The target is a bacterial cytidyltransferase: MFNINQPTVQMMGRYQPWHGGHRELFKQAMKRTGQIAIFVRNMPVNNDNPLKFEEVAEIITEDLTKHNFTIDKDYVIMQVPNIVDITYGRDVGYSITLERLPDEIENISATAIRELWKKEKLKMS

The starting binder is an antibody Fv: VH: QVQLQQSGAELARPGASVKLSCKASGYISTLTATQWLKQRPGQGLEWIGAIFPGSGSTKFTQKFKDKATLTADKSSTTAYMQLSSLASEDSAVYYCARINLRTGALEYWGQGTTLTVSS VL: QAVVTQESALTTSPGETVTLTCRSSTGAVTDGYYVNWVQEKPDHLFTGLIGGSGKRVPGVPARFSGSLIGDKAALIITGAQTEDEAIYFCALRLLFIYVFGGGTKLTVL

Predicted structure:
Amino acid sequence: MFNINQPTVQMMGRYQPWHGGHRELFKQAMKRTGQIAIFVRNMPVNNDNPLKFEEVAEIITEDLTKHNFTIDKDYVIMQVPNIVDITYGRDVGYSITLERLPDEIENISATAIRELWKKEKLKMS
Amino acid sequence: QVQLQQSGAELARPGASVKLSCKASGYISTLTATQWLKQRPGQGLEWIGAIFPGSGSTKFTQKFKDKATLTADKSSTTAYMQLSSLASEDSAVYYCARINLRTGALEYWGQGTTLTVSS
Amino acid sequence: QAVVTQESALTTSPGETVTLTCRSSTGAVTDGYYVNWVQEKPDHLFTGLIGGSGKRVPGVPARFSGSLIGDKAALIITGAQTEDEAIYFCALRLLFIYVFGGGTKLTVL
């Protein structure tokens, strides 16, 4: 089970929507700690943020379950404020890691996915 | 042990409204929505829409967006579907269902509520 | 508007492997679709079998599995049994809605 006392990687984003790029970052982070806290930044619903928190969480959970990760065991999902800055002092006990992924994965775009959704909605109407 | 208990059969006249309920017993995550489905005699299942119990957020197919209203009691495990402007084509069995997050499956089903609309 | 198509009826025998398919009018069913399989037995008894993750619901017999075959989703029953006689629905989740197929009546003789 997810253990609040064990080392954990934090991932934070809007996830509008979660996609394969985020999943690959998740996989890399899993190698470091074996558990992840996914923080979903709370955003007002608009054209750039069409999903509510529960919809974001549903997509994340279904995608990660499909790839053999279990909610409340391998990761947790938390709704957080619209965090825009991370302030830290000297001698913190954590690191901030930039992951680099292969180009075809880094080219995955939430904006492109949302544009496809707009097109698909028009076809369905 | 999650169970969904739906309200009893309804008989209504054309033009009226009815409100159906779906109560969950046992633990079920608030991250999952209550799904609502319609089955007319001799036909398959038709998805109406869904409601997330925590936020009250809803989704519908175009066909049902003006026919159905979904609500949920935040302090209870009960979801409601109101059907308005009833017509004979609304006569059906209506089901609620919920997903198990660990599988993404529609694992939990209510027993169904039969609605009969007759003049 | 999306339409999900299933075989209307299939017949098999105990011990045989049978494959039920699920096709979308909007294109190939790929890994990006969240496919659900649901069993209906007499008196409107609905049971979820396979979820969007591809995992079986706990308690569902191991003879049931979900997969993608070509451009369709498939429910495979390896070694069908007489109690598997039922109607099987697939449901595709497209964006934020489910679209159900018409159901396949499976007969086991």

Numbering runs sequentially along each chain, and binder residues are marked VH or VL. The site is largely helical: target E54, E55, E58 and E62 form an acidic stretch, interspersed with nonpolar F53, A57 and I59. Nearby lie target L51, K52, T65, K66, a loop through N68 to D72, and helical W117 and M124.

Every structure here, and every gain, loss or tie, is a computational estimate, not a measurement. Each mutant is built on and compared with the baseline, the best design so far.

## Mutant 1

VH T30, in CDR-H1, only grazes target E54. VH T30→K: predicted binding holds steady against the starting design, which remains the baseline. The lysine also just grazes E54, so its charge apparently finds no firm partner.

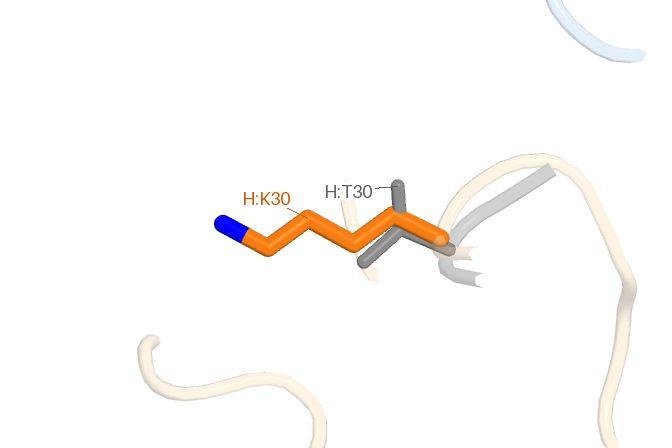
VH T30→K, with no target residue close enough to draw; close-ups show old side chains gray, new ones orange and target residues blue. Only one of the repeated predictions is pictured each time, with dashes for its possible hydrogen bonds; the description keeps to bonds found in a majority of the models.

## Mutant 2

VH E107, in CDR-H3, has no lasting target contact, while VL I97, in CDR-L3, rests against target M124. For the VH E107→Q/VL I97→H variant, predicted binding improves, and this becomes the baseline.

Neither new residue holds a steady contact, but CDR-H2 engages differently. VH F52 reaches target E58, the VH G54 backbone hydrogen-bonds to target E54, and VH S57 switches its hydrogen bond from target K52 to E55. Removing a negative charge may suit this acidic site, though neither mutation is isolated.

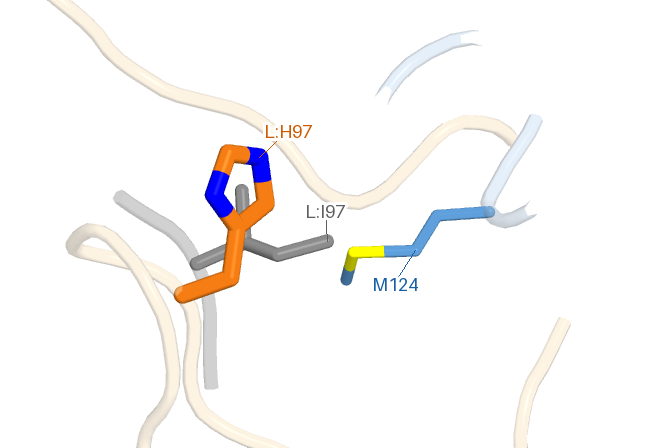
VL I97→H beside target M124.

## Mutant 3

VH L31 lies against target F53 and A57, and VL S53, in CDR-L2, against target T65. Consider VH L31→Q/VL S53→T, which leaves predicted binding about the same and is not kept.

The glutamine only brushes the leucine's partners and their neighbors, and the threonine skims target K66. New contacts from VL Y33 to target K66 and VL Y34 to target D63 may offset the looser packing.

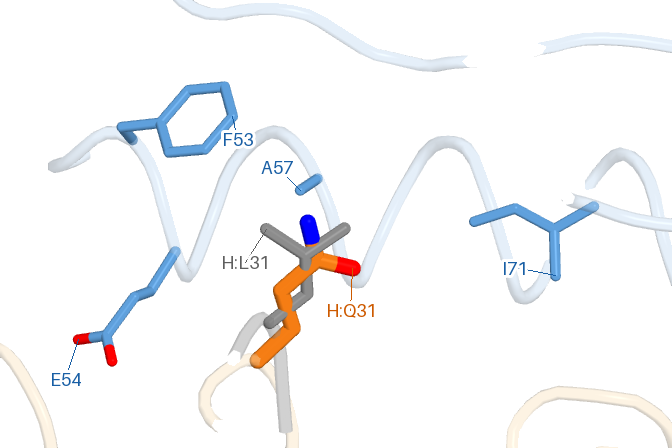
VH L31→Q with target F53, E54, A57 and I71.

## Mutant 4

VH S55 touches target K52 and hydrogen-bonds to E54 through both side chain and backbone. VL K55 touches target T65 and hydrogen-bonds to N68. Carrying VH S55→D/VL K55→Y, the binder is predicted to be greatly impaired, so the baseline stands.

No reliable bound arrangement emerges. An aspartate beside target E54 plausibly replaces a hydrogen bond with charge repulsion, but the tyrosine could also contribute.

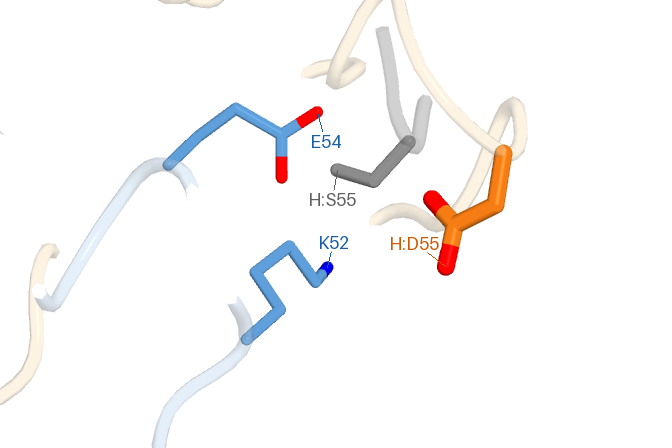
VH S55→D with target K52 and E54.

## Mutant 5

VH S57 touches target K52 and hydrogen-bonds to E55. In CDR-L3, VL L95 meets target W117, and VL F96 nestles among target L51, E55, E58 and I59. If we introduce VH S57→G/VL L95→E/VL F96→I, we see far looser predicted binding and keep the baseline.

The complex is too uncertain to read contacts from. Losing a hydroxyl, adding an acid and removing an aromatic ring could each be costly.

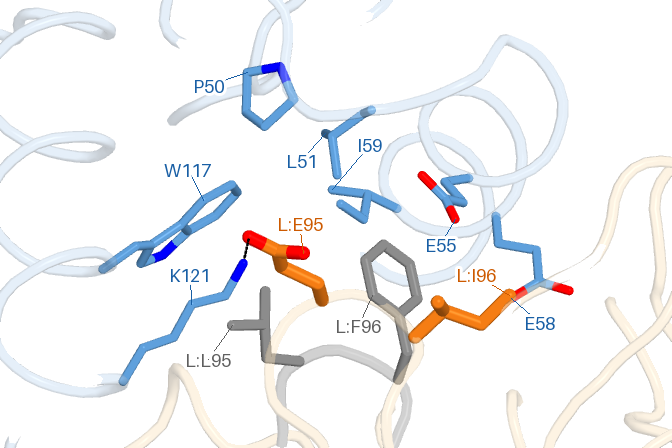
VL F96→I/VL L95→E with target P50, L51, E55, E58, I59, W117 and K121.

## Mutant 6

Let's talk about VH L31→F/VL K55→N. The leucine covers target F53 and A57, and the lysine reaches target T65 and N68. Predicted binding hardly changes, and neither mutation is kept.

The phenylalanine retains both partners and adds target E54. The asparagine hydrogen-bonds to the backbone of target T65, while VL S53 loses touch with that residue. These look like roughly even exchanges.

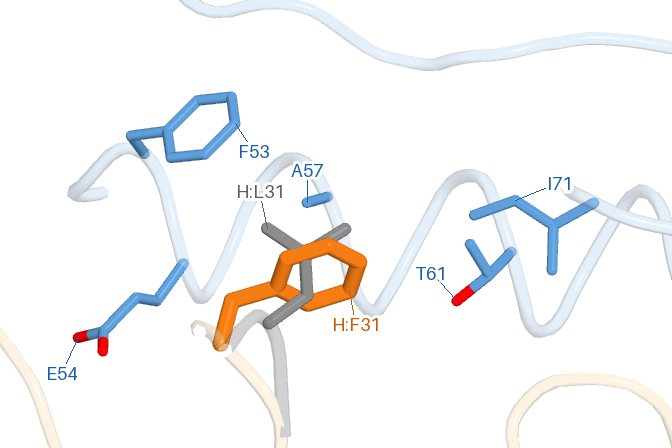
VH L31→F with target F53, E54, A57, T61 and I71.

## Mutant 7

VH S57 hydrogen-bonds to target E55, which also borders the VL F96 ring, along with target L51, E58 and I59. VH S57→N/VL F96→Y: predicted binding deteriorates sharply, and the baseline stays.

The binder cannot be placed with confidence. Tyrosine adds only a hydroxyl, which may fit poorly near target L51 and I59, but the longer asparagine could equally disturb CDR-H2.

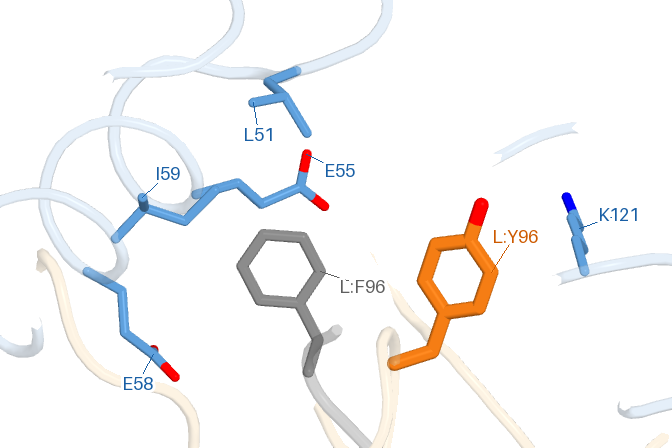
VL F96→Y, laid onto the earlier design's pose, with target L51, E55, E58, I59 and K121.

## Mutant 8

VL R93 forms salt bridges with target E58 and E62, VH L31 covers target F53 and A57, and VL F96 sits against target L51 and I59. For the VH L31→I/VL R93→Q/VL F96→W variant, predicted binding deteriorates severely, and the mutations are dropped.

There is no dependable complex to inspect. Glutamine cannot supply the arginine's charge, and tryptophan may be too bulky, but these effects cannot be separated.

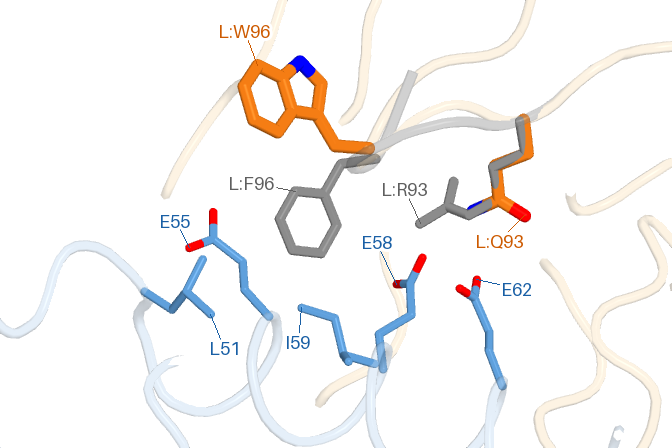
VL F96→W/VL R93→Q, laid onto the earlier design's pose, with target L51, E55, E58, I59 and E62.

## Mutant 9

Two leucines make nonpolar contacts: VH L31 with target F53 and A57, and VL L95 with target W117. Consider VH L31→H/VL L95→F, which worsens predicted binding and is set aside.

The histidine touches target E54 and A57 but loses F53, while the phenylalanine keeps target W117 and adds E120. Glutamine at VH 31 also loosened the F53 contact without an overall penalty, so the contacts do not clearly explain this decline.

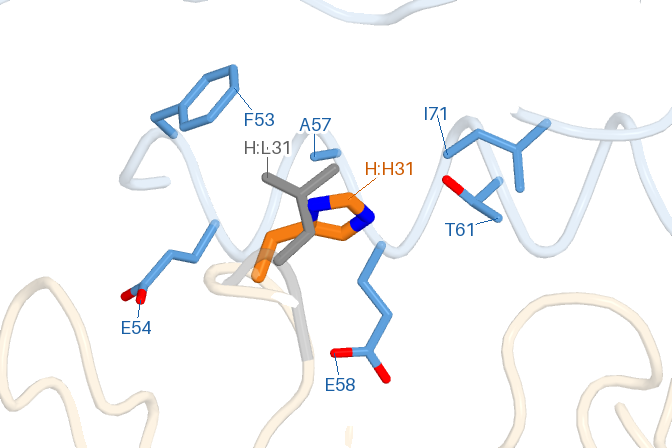
VH L31→H with target F53, E54, A57, E58, T61 and I71.

## Mutant 10

VL Y34, in CDR-L1, leans on target E62. Carrying VL Y34→F, the binder is essentially unchanged in predicted binding, so the tyrosine stays. The phenylalanine makes the same contact, suggesting that the hydroxyl contributes little.

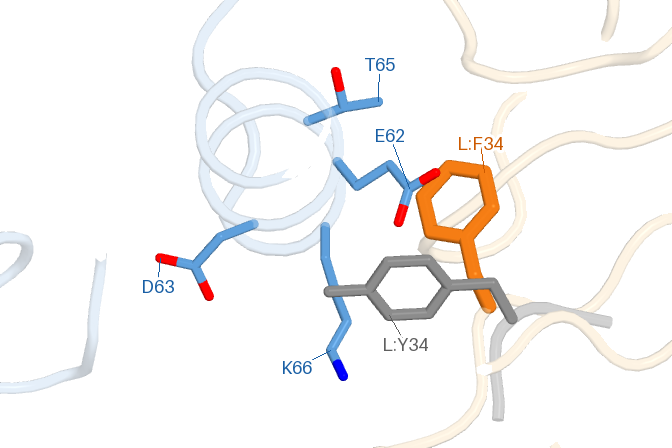
VL Y34→F with target E62, D63, T65 and K66.

## Mutant 11

VH I99, in CDR-H3, makes no sustained contact with the target. If we introduce VH I99→R, we see tighter predicted binding, and the mutant becomes the baseline.

The arginine lies against target E62 and forms salt bridges with both E58 and E62. These glutamates sit one helical turn apart, so a long cationic side chain can reach both. As the only mutation, the arginine earns the credit, probably by complementing charge that VL R93 also engages.

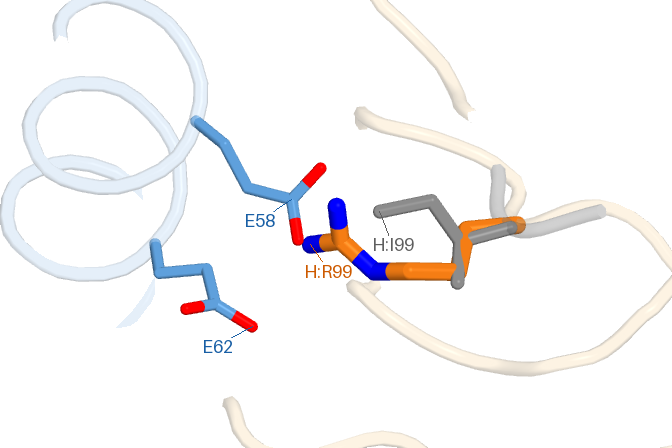
VH I99→R with target E58 and E62.

## Mutant 12

Let's talk about VH L31→Q/VL F96→I. The leucine still touches target F53 and A57, and the ring target L51, E55, E58 and I59. Predicted binding suffers badly, and the baseline is retained.

No trustworthy placement results. Because VH L31→Q was tolerated in mutant 3, albeit in another background, suspicion falls on VL F96→I. A shorter, branched side chain probably cannot cover the same surface as the ring.

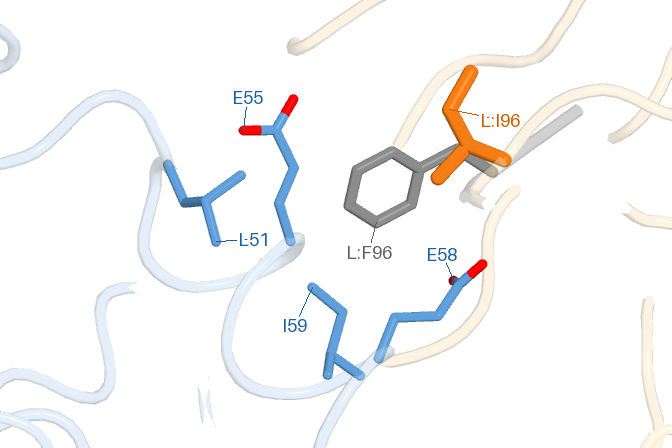
VL F96→I, laid onto the earlier design's pose, with target L51, E55, E58 and I59.

## Mutant 13

VH S55 hydrogen-bonds to target E54, VL Y34 touches target E62 and K66, and VL F96 contacts target L51, E55, E58 and I59. VH S55→Q/VL Y34→N/VL F96→Y: predicted binding falls steeply, and all are discarded.

The glutamine keeps the backbone hydrogen bond to target E54 but not the side-chain one, and the asparagine hydrogen-bonds to target E62. The new tyrosine bonds to the backbone of target E55 but loses L51. VH R99 also loses its salt bridge to target E62, so the new hydrogen bonds may come at the expense of more valuable contacts.

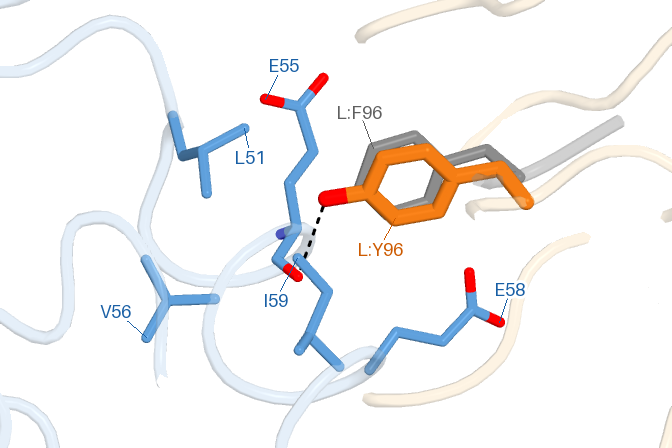
VL F96→Y with target L51, E55, V56, E58 and I59.

## Mutant 14

VL Y33 lightly brushes target K66. For the VL Y33→H variant, binding probably persists unchanged, and the baseline stays. The histidine has no steady partner, and the VL D31 backbone loses its hydrogen bond to target K66, suggesting that this edge contributes little.

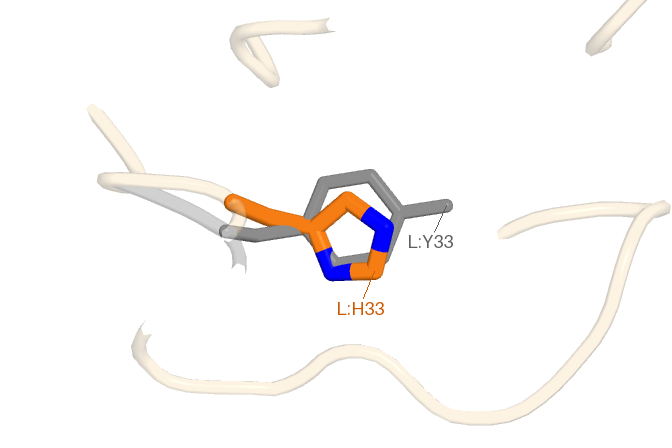
VL Y33→H, with no target residue close enough to draw.

## Mutant 15

VL Y34 rests on target E62 and K66. Consider VL Y34→N, which leaves predicted binding about level and is not adopted.

The asparagine scarcely reaches target E62, while CDR-L2 rearranges, with VL K55 touching target T65 and hydrogen-bonding to N68. The ring seems dispensable, which points to the other mutations as the likelier trouble in mutant 13.

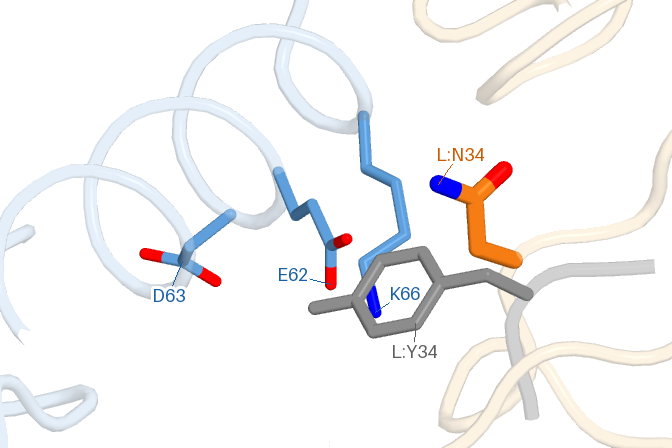
VL Y34→N with target E62, D63 and K66.

## Mutant 16

The VH G54 backbone hydrogen-bonds to target E54, VL S53 touches target T65, and VL R93 bridges target E58 and E62. Carrying VH G54→L/VL S53→K/VL R93→Y, the binder is heavily impaired in predicted binding, and the baseline holds.

The leucine preserves the backbone bond, and the lysine lies against target K66, pairing like charges. The tyrosine touches both glutamates and hydrogen-bonds to target E58, but cannot form salt bridges. Lost charge pairing is a plausible cause, as in mutant 8, though neither mutant isolates it.

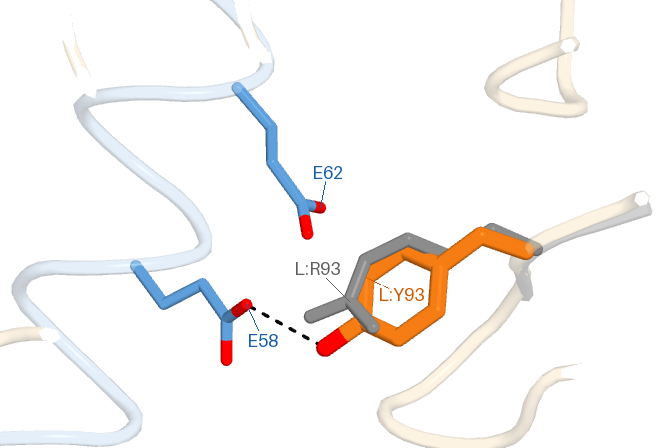
VL R93→Y with target E58 and E62.

## Mutant 17

VH G104, in CDR-H3, has no persistent contact, VL G32 skims target K66, and VL Y34 touches target E62 and K66. If we introduce VH G104→I/VL G32→D/VL Y34→L, we see tighter predicted binding and carry all three forward.

The isoleucine settles against target E62 and T65, the leucine keeps target E62, and the aspartate only skims target K66. VH L101 gains contact with target T61 but loses a backbone hydrogen bond to T65. Filling space that glycine left empty is an attractive explanation, although no mutation here is tested alone.

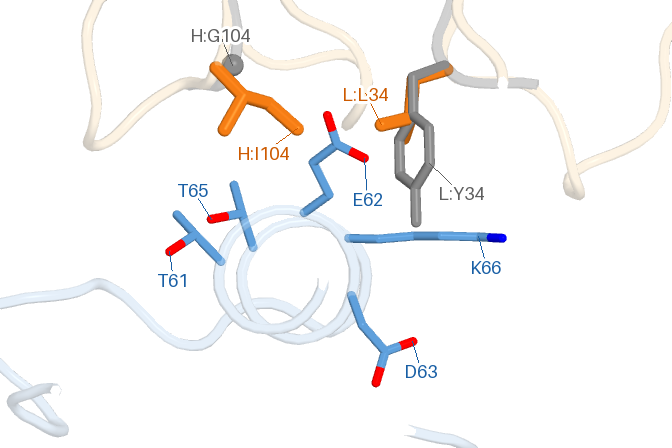
VL Y34→L/VH G104→I with target T61, E62, D63, T65 and K66.

## What the target wants

Mutant 17 is the best design overall: VH: QVQLQQSGAELARPGASVKLSCKASGYISTLTATQWLKQRPGQGLEWIGAIFPGSGSTKFTQKFKDKATLTADKSSTTAYMQLSSLASEDSAVYYCARRNLRTIALQYWGQGTTLTVSS VL: QAVVTQESALTTSPGETVTLTCRSSTGAVTDDYLVNWVQEKPDHLFTGLIGGSGKRVPGVPARFSGSLIGDKAALIITGAQTEDEAIYFCALRLLFHYVFGGGTKLTVL

It carries VH I99→R/G104→I/E107→Q and VL G32→D/Y34→L/I97→H. Its predicted binding is far better than that of the starting design, with moderate confidence in the modelled interface.

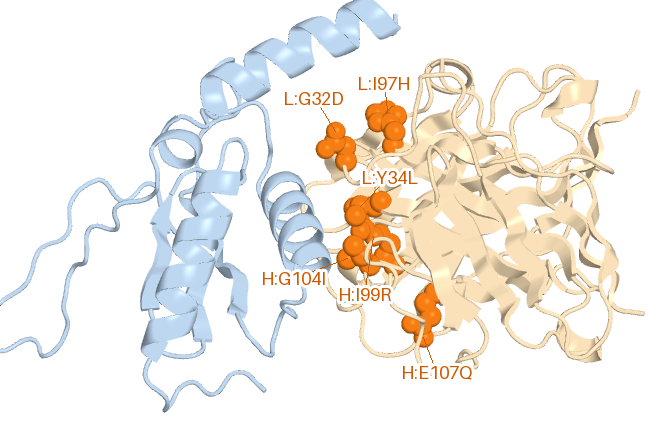
The final complex, with the target pale blue, the binder pale orange and side chains that differ from the start as orange spheres.

The predictions favor positive charge facing target E58 and E62, supplied by arginines at VH 99 and VL 93. They favor phenylalanine at VL 96, against target L51 and I59: every mutant replacing it fares far worse, though always alongside other mutations. Serines at VH 55 and 57 suit hydrogen bonding to target E54 and E55, with VH F52 alongside and VH K59 pairing with target E55.

Around this core, the best model places aliphatic side chains at VH 101 and 104, covering target T61, E62, T65 and I71, and VL L95 against target W117. VH R102 pairs with target D72. VH 30 and VL 33 and 34 tolerate the substitutions tried, and VH 31 tolerates some.

The predictions argue against removing the charge at VL 93, reshaping the ring at VL 96, or putting an acid beside target E54. Extra hydrogen bonds appear to be a poor trade when salt bridges or nonpolar packing are lost.